The target is a maltotransferase domain-containing protein from an unclassified Streptomyces, and the sequence shown may be just one domain of it. The binder, an antibody Fv, is modelled against a site made of helices and their connecting loops.

Target sequence: GTDRWGAEVTPDAEGLWTYTVEAWGDPVTTWRHHAQIKIPAGMDTELVLEEGARLYERAATEVPSEQRQVLLIAAEHLRDDTRPATARLAAALTPQVDAVLSRYPLRELVTASEPLPLLV

Starting design: VH: QVQLQQSGAELMNPGASVKISCKSTGYIYFLFFMEWVKQRPGHGLEWMGEILPDSTETNHNEKFKGKAIFTADASSNTAYMELSSLTSEDSAVYYCARDYPLFLFRAHYWGQGTLVTVSA VL: DVLMTQTPLSLPVSLGDQASISCRSSQTLTRRNRRRHVEWYLQKPGQSPKLLIYKNSNKESGVPDRVSGSGSGTDFTLKISRVEAEDLGVYYCFQRNRDPFTFGGGTKLEIK

Co-folded model of the target and the binder:
């Protein structure tokens, strides 16, 4: 019940080591949560859908070229203003999109420590 | 090359139901909407609605809600439309089409059409 | 629903003539700050419809230069500068801007 975490690391050799502690977010999951609330409510619909399209394009840069199209197509659907907003959102939440994002998640570094020395 | 092959002509009694299939052959992305279009003799073309096969999300022309049900089976690359409570007004050629008016993927394919005839 | 009214219903021509087909929507098809989305299809006898023009004026791959689309507001036009035999058939306009998407009634381009 605190905001402290820990990890145990065991160096396997003597000498000077360096390490960092990193934390990162999952901006696509955050966006999906907000979109699934706002879009059905009709709140900020075009802004939310455009933000999602940009996130999916960013996520696509982390994906091998063969699977990259899955995310790029989802981004195009999010921008397709010829369809209802709910259909646009649903096209970004398909099982094929989920599978790609699960394997190649977009990570956004939230914090990183300075490299810290450790003498073993 | 993508081709859409529809099931064959159907002769039906009034009040019956019919299920029309649309099988995709060749290389396929199930991330695109499949459209359904009705053409009665002498009446031109009428958009019935669409399905996104991967998510099963549908969008109906309200006129056909309750008349047509769209489904899909991604494992067999096949989309379906079921028409219920058939009347003579349902006698028509029905097309499936995969229309990609997206900047990134501009492929446009139509099935050959399925003639449904409802006898008197 | 948006009604798409095509004129004429039948357009008899001689080969080499210019042809012009009109499509009028019952509502303005422009959304605020967005481009309009009207498509044109050609259906030759015994064939499925084929897309010619999308987003009002963009040509689909393989469509000859003599075929063009234009329009704004509620008025949209397809033009063929020199009609050839392969251009004969029924032309449909289609609005993909407001749900439900709707077709025009069709224009039959045929030889005099």
């Amino acid at each position: 019940g605190t905001d402290r975490w820990g990890a145990e690391v065991t160096p396997d050799a003597e000498g000077l080591w360096t390490y960092t502690v990193e934390a990162w977010g999952d901006p696509v999951t955050t966006w999906r949560h907000h979109a699934q609330i706002k879009i059905p409510a009709g709140m900020d619909t075009e802004l939310v859908l455009e933000e999602g399209a940009r996130l999916y394009e960013r996520a696509a840069t982390e994906v091998p070229s063969e699977q990259r199209q899955v995310l790029l197509i989802a981004a195009e659907h999010l921008r397709d203003d010829t369809r209802p907003a709910t259909a646009r959102l649903a096209a970004a939440l398909t099982p094929q999109v989920d599978a790609v994002l699960s394997r190649y998640p977009l990570r956004e570094l939230v914090t990183a420590s300075e490299p810290l020395p450790l003498l073993v | 090359q993508v081709q859409l092959q529809q099931s064959g002509a159907e002769l039906m009694n009034p009040g019956a139901s019919v299920k029309i299939s649309c099988k995709s052959t060749g290389y396929i992305y199930f991330l695109f909407f499949m459209e359904w279009v009705k053409q009665r003799p002498g009446h031109g073309l009428e958009w019935m609605g669409e399905i996104l096969p991967d998510s099963t999300e549908t969008n109906h022309n309200e006129k056909f809600k309750g008349k047509a049900i769209f489904t899909a089976d991604a494992s067999s690359n096949t989309a379906y439309m079921e028409l219920s409570s058939l009347t003579s007004e349902d006698s028509a050629v029905y097309y499936c089409a995969r229309d990609y008016p997206l900047f990134l993927f501009r492929a446009h394919y139509w099935g050959q059409g399925t003639l449904v005839t409802v006898s008197a | 629903d948006v009604l798409m009214t095509q004129t004429p219903l039948s357009l008899p021509v001689s080969l080499g003539d210019q042809a012009s087909i009109s499509c009028r929507s019952s509502q303005t098809l422009t959304r605020r700050n967005r481009r309009r989305h009207v498509e044109w299809y050609l259906q030759k006898p015994g064939q499925s419809p084929k897309l010619l023009i999308y987003k009002n004026s963009n040509k689909e791959s393989g469509v000859p230069d003599r075929v063009s689309g234009s329009g704004s507001g509620t008025d949209f036009t397809l033009k063929i500068s020199r009609v050839e035999a392969e251009d004969l058939g029924v032309y449909y306009c289609f609005q993909r801007n407001r749900d439900p998407f709707t077709f025009g009634g069709g224009t039959k381009l045929e030889i005099k």

The site lies between target E66 and Q96 and mixes nonpolar residues, such as V70, I73 and A91, with charged ones, such as E76, D80 and R83. Binder residues are labelled VH or VL, and unlabelled residues are the target's. Numbering is sequential along each chain. Every effect comes from comparing predicted interfaces, so structures and outcomes alike are computed, not measured.

## Step 1

Q: What does VH F32L + VL H37Y do to the starting design?

A: The pair is predicted to be tolerated, with no real change. In CDR-H1, VH F32 rests against I73, which the smaller leucine only grazes. VL position 37 makes no lasting contact with either side chain. Elsewhere, VL R31 meets D81 while VH S55 leaves T94. The starting design remains the running best.

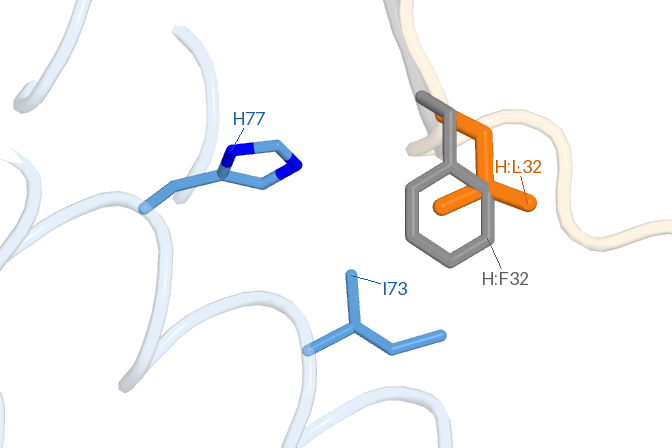
VH F32L beside target I73 and H77, with the old side chain gray, the new one orange and target residues blue. Here and below, any dashes link polar atoms that lie close in one sampled model; the text counts only contacts that most of the models share.

## Step 2

Q: How does VH F30T + VH S55N fare?

A: It is predicted to be highly advantageous and becomes the running best. In CDR-H1, VH F30 only brushes Q96, whereas threonine hydrogen-bonds to it. In CDR-H2, VH N55 keeps the serine's contact with T94 and adds a hydrogen bond to the A90 backbone. VH I28 also settles against Q69 and I73. Well-placed polar groups probably explain the gain, though neither mutation is tested alone.

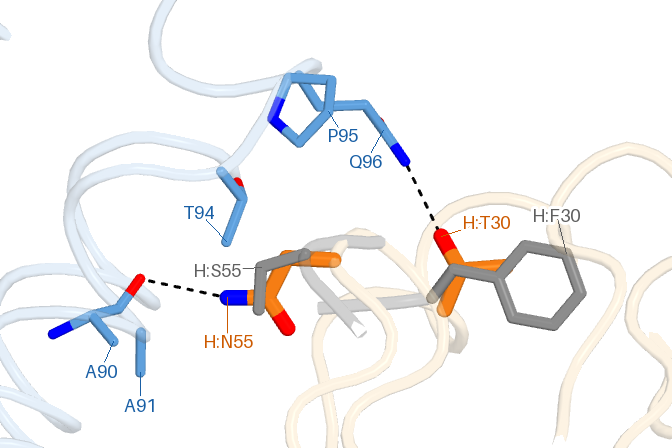
VH F30T + VH S55N with target A90, A91, T94, P95 and Q96.

## Step 3

Q: What follows from VH I28W + VH F33N, both in CDR-H1?

A: Severe damage is predicted. In the running best, VH I28 lies against Q69 and I73, and VH F33 against H77 and R83. The variant cannot be placed reliably, so its contacts are unknown. The bulk of tryptophan or the loss of the phenylalanine ring could be responsible.

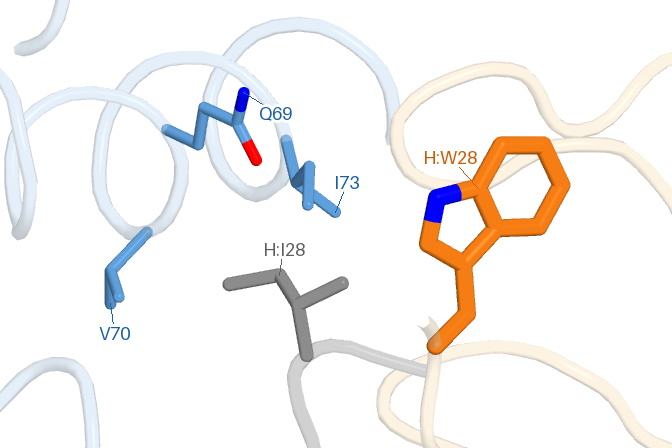
VH I28W laid onto the earlier design's pose, near target Q69, V70 and I73.

## Step 4

Q: What is the effect of VH L31I + VH F105Q?

A: These mutations are predicted to be damaging. VH I31 keeps the leucine's contacts with V70 and I73 and its backbone hydrogen bond to H77, but loses Q96. In CDR-H3, VH F105 covers Q69 and I73, while glutamine finds no stable partner. VH I28 and VH L104 lose contacts too, suggesting that nonpolar coverage of the helix has thinned.

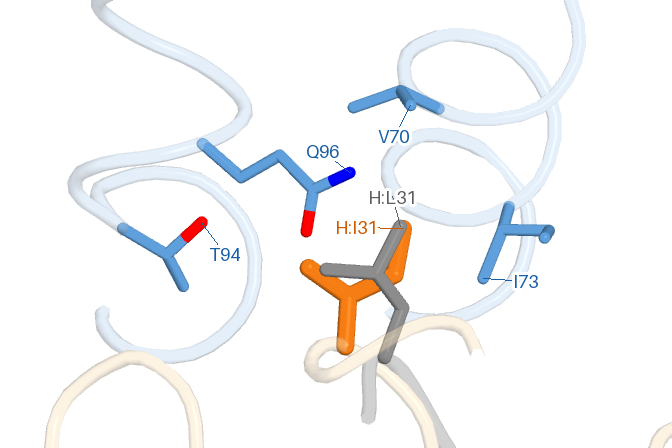
VH L31I with target V70, I73, T94 and Q96.

## Step 5

Q: And VH L31I + VL R35D?

A: This pairing is also predicted to be damaging. VH I31 retains the leucine's partners here, but VH I28 again leaves Q69 and I73. In CDR-L1, VL R35 forms a salt bridge with E76 that the negatively charged aspartate cannot. Isoleucine, which branches close to the backbone, is common to steps 4 and 5 and may disturb CDR-H1, although the charge reversal could also contribute.

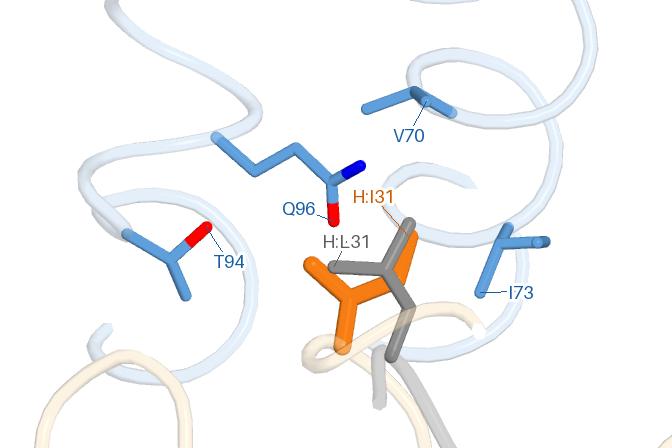
VH L31I among target V70, I73, T94 and Q96.

## Step 6

Q: How does VH L31Y + VH L102Q compare with the running best?

A: It is predicted to be very damaging. VH L31 sits among V70, I73 and Q96, and VH L102 in CDR-H3 leans on E76. After mutation, no convincing binding arrangement emerges. Tyrosine may be too large for the leucine's niche, but its effect cannot be separated from the glutamine's.

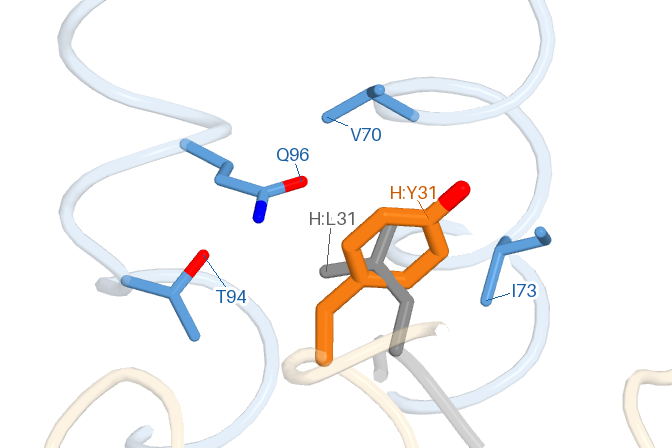
VH L31Y near target V70, I73, T94 and Q96.

## Step 7

Q: What happens with VH L52W alone?

A: This single mutation is predicted to be severely damaging. VH L52, in CDR-H2, fits against the methyl group of A91, and with tryptophan the binder's placement becomes uncertain. The likely reading is that this close nonpolar contact suits leucine's size and leaves little room for a double ring.

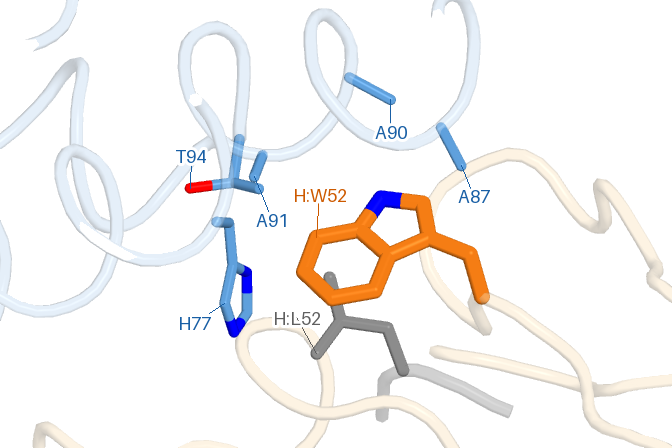
VH L52W with target H77, A87, A90, A91 and T94.

## Step 8

Q: What comes of VH E57R + VH F105M?

A: The prediction is strongly damaging. VH E57 in CDR-H2 touches A90, and VH F105 lies over Q69 and I73. One mutation lengthens a side chain and reverses its charge, and the other trades a ring for a flexible chain. Without a dependable model of the new complex, contacts cannot show which matters.

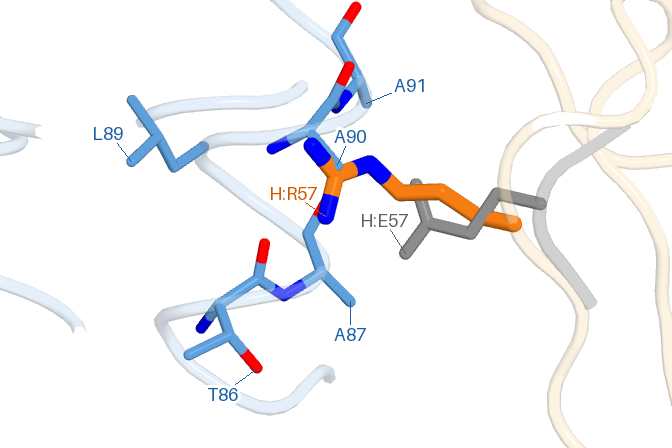
VH E57R laid onto the earlier design's pose, beside target T86, A87, L89, A90 and A91.

## Step 9

Q: How does the design respond to VH F33L + VH F103Y?

A: Although chemically modest, the pair is predicted to be highly damaging. VH F33 presses against H77 and R83, while VH F103 in CDR-H3 only skims E76. The variant has no well-defined position on the target. Together with step 3, this suggests a need for the ring of VH F33, though neither step isolates it.

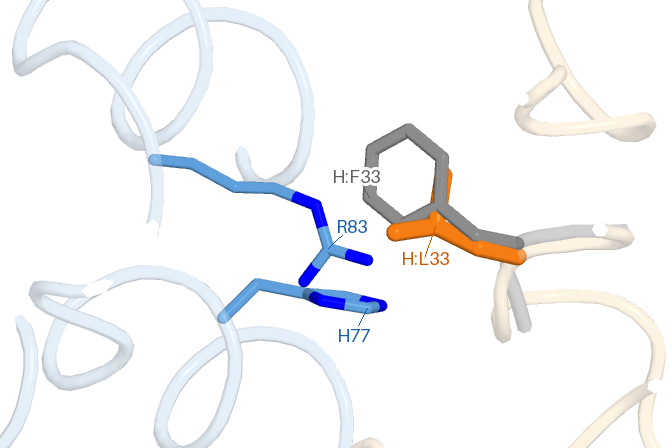
VH F33L laid onto the earlier design's pose, with target H77 and R83.

## Step 10

Q: What does VH E57T + VL F101Y do?

A: It is predicted to be advantageous and replaces the step 2 design as the running best. VH T57 touches both A87 and A90, where glutamate reaches only A90. In CDR-L3, VL Y101 keeps the ring's contact with T82 and adds a hydrogen bond to it. A compact residue beside the alanines and a hydroxyl beside T82 may both help. VH N59 also meets P84, while VH I28 and VH L104 give up helix contacts.

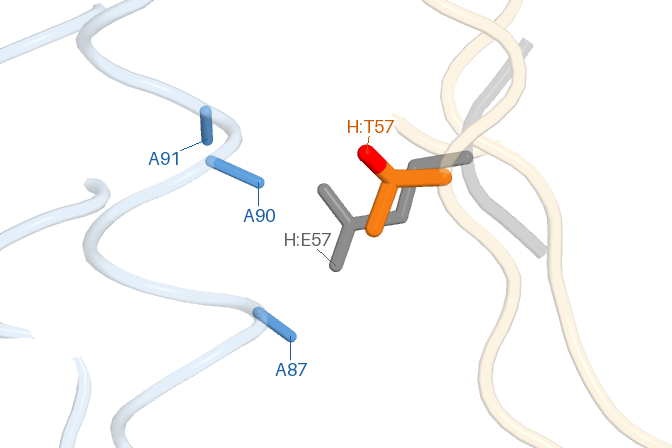
VH E57T with target A87, A90 and A91.

## Step 11

Q: What about VL D99Q by itself?

A: The mutation is predicted to be advantageous and joins the running best. This CDR-L3 position keeps its backbone-to-backbone hydrogen bond with T82, and glutamine now also lies against R83. Elsewhere, VL R36 gains a salt bridge with D80 and VH N55 a hydrogen bond to the L93 backbone, while VH N59 leaves P84. A longer, neutral side chain seems to suit this loop, which carries acidic D80 and D81 as well as R83.

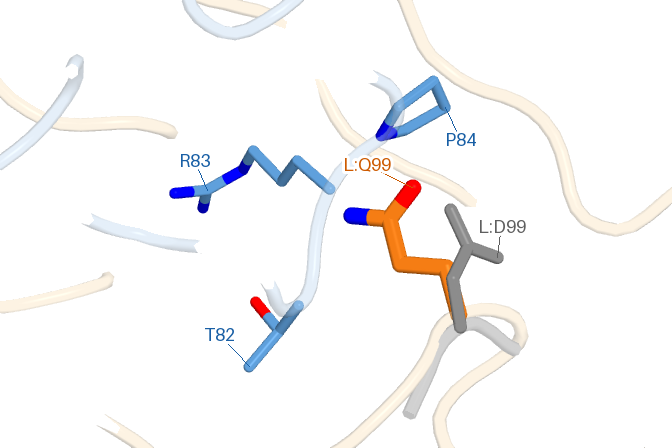
VL D99Q with target T82, R83 and P84.

## Step 12

Q: How does VL R35K fare?

A: It is predicted to be tolerated, and the running best stays as it is. VL R35 now forms its salt bridge with D81, whereas lysine holds no steady contact. A like-charge approach between VL R34 and target R79 also disappears, which may offset the loss.

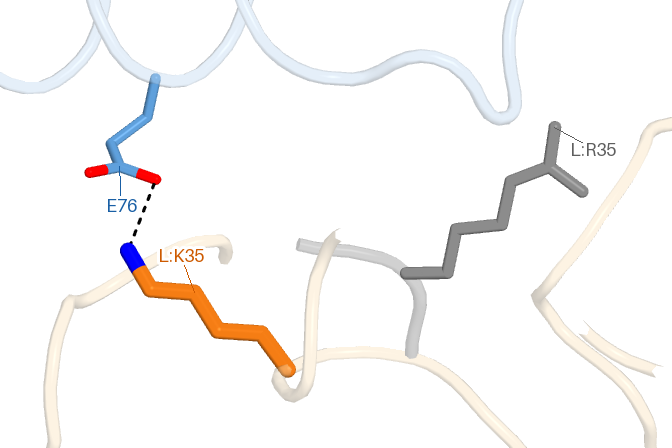
VL R35K near target E76, with the old binder laid onto the new pose.

## Step 13

Q: What is the result of VH P101I + VH F105Q in CDR-H3?

A: The pair is predicted to be neutral and is not carried forward. VH P101 rests on E76, which isoleucine hardly reaches. VH T57 leaves A87 and VH F103 leaves E76, but VL R34 is no longer close to the like-charged R79. Unlike in step 4, VH F105 has no stable contact to lose, which may be why glutamine, equally unengaged, is tolerated.

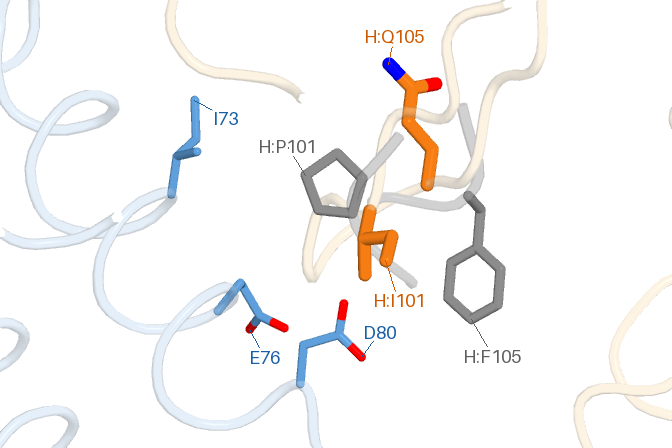
VH P101I + VH F105Q with target I73, E76 and D80.

## Step 14

Q: Where does VH L31F + VH L52N lead?

A: It is predicted to be very damaging. VH F31 still touches V70, I73 and Q96, but lacks the leucine's backbone hydrogen bond to H77. VH N52 merely brushes A91 and T94, replacing firm contact with A91. VH N55, VH T57 and VH F103 also lose contacts. The ring may displace CDR-H1, and a polar amide is probably a poor partner for alanine.

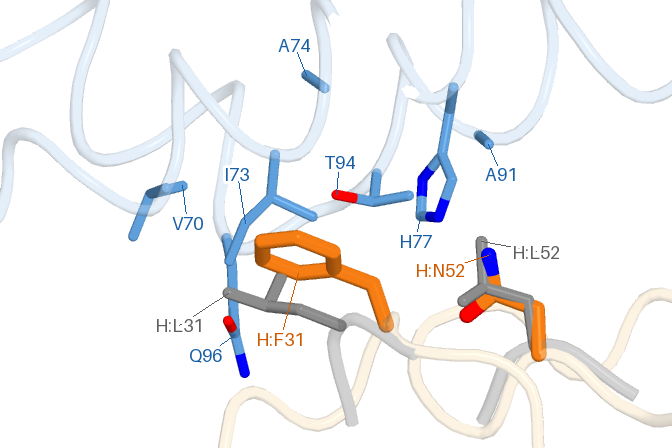
VH L31F + VH L52N with target V70, I73, A74, H77, A91, T94 and Q96.

## Step 15

Q: What happens with VH Y27R + VH L52D?

A: Heavy damage is predicted. VH Y27 in CDR-H1 has only a glancing contact with E66, while VH L52 sits on A91. The variant yields no trustworthy complex. Aspartate would put a charge against a nonpolar patch, making it the likelier cause, though the arginine may share the blame.

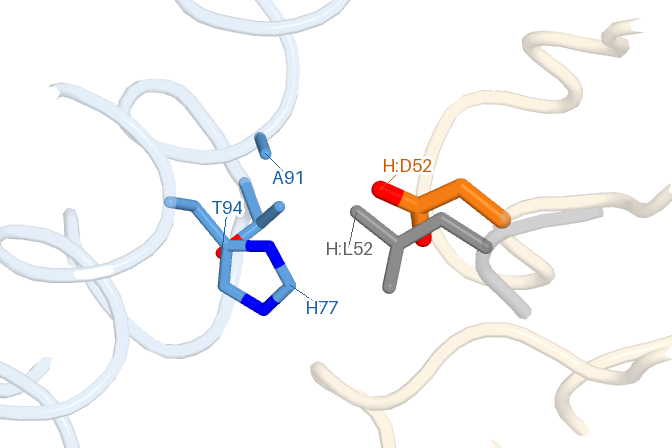
VH L52D with target H77, A91 and T94.

## The overall best

The best design is that of step 11, predicted to be far better than the start. It carries VH F30T + VH S55N + VH E57T + VL D99Q + VL F101Y.

Final design: VH: QVQLQQSGAELMNPGASVKISCKSTGYIYTLFFMEWVKQRPGHGLEWMGEILPDNTTTNHNEKFKGKAIFTADASSNTAYMELSSLTSEDSAVYYCARDYPLFLFRAHYWGQGTLVTVSA VL: DVLMTQTPLSLPVSLGDQASISCRSSQTLTRRNRRRHVEWYLQKPGQSPKLLIYKNSNKESGVPDRVSGSGSGTDFTLKISRVEAEDLGVYYCFQRNRQPYTFGGGTKLEIK

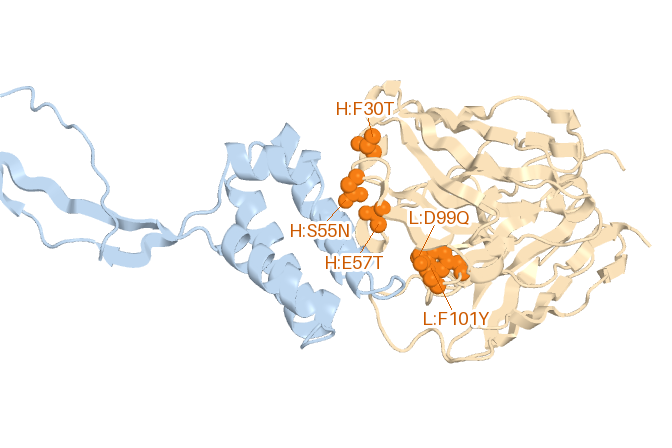
The whole final complex, with the target pale blue, the binder pale orange and side chains that differ from the start as orange spheres.

## What this target wants

The predictions favor a closely fitted nonpolar core: VH L31 against V70 and I73, VH L52 against A91, and aromatic VH F33 against H77, R83 and A91. Around it they favor compact polar side chains, with VH T30 hydrogen-bonding to Q96, VH N55 to the A90 and L93 backbone, and VH T57 lying beside A87 and A90. At T82 and R83, they prefer the hydroxyl-bearing ring of VL Y101 and the neutral amide of VL Q99. VH E35, VH E50 and VH D99 form salt bridges with R83, and VH D54 hydrogen-bonds to T94, though no step tests these acidic residues.

The predictions argue against tryptophan at VH 52. From paired mutations only, they also disfavor polar or charged residues there, isoleucine or aromatic rings at VH 31, and loss of the ring at VH 33.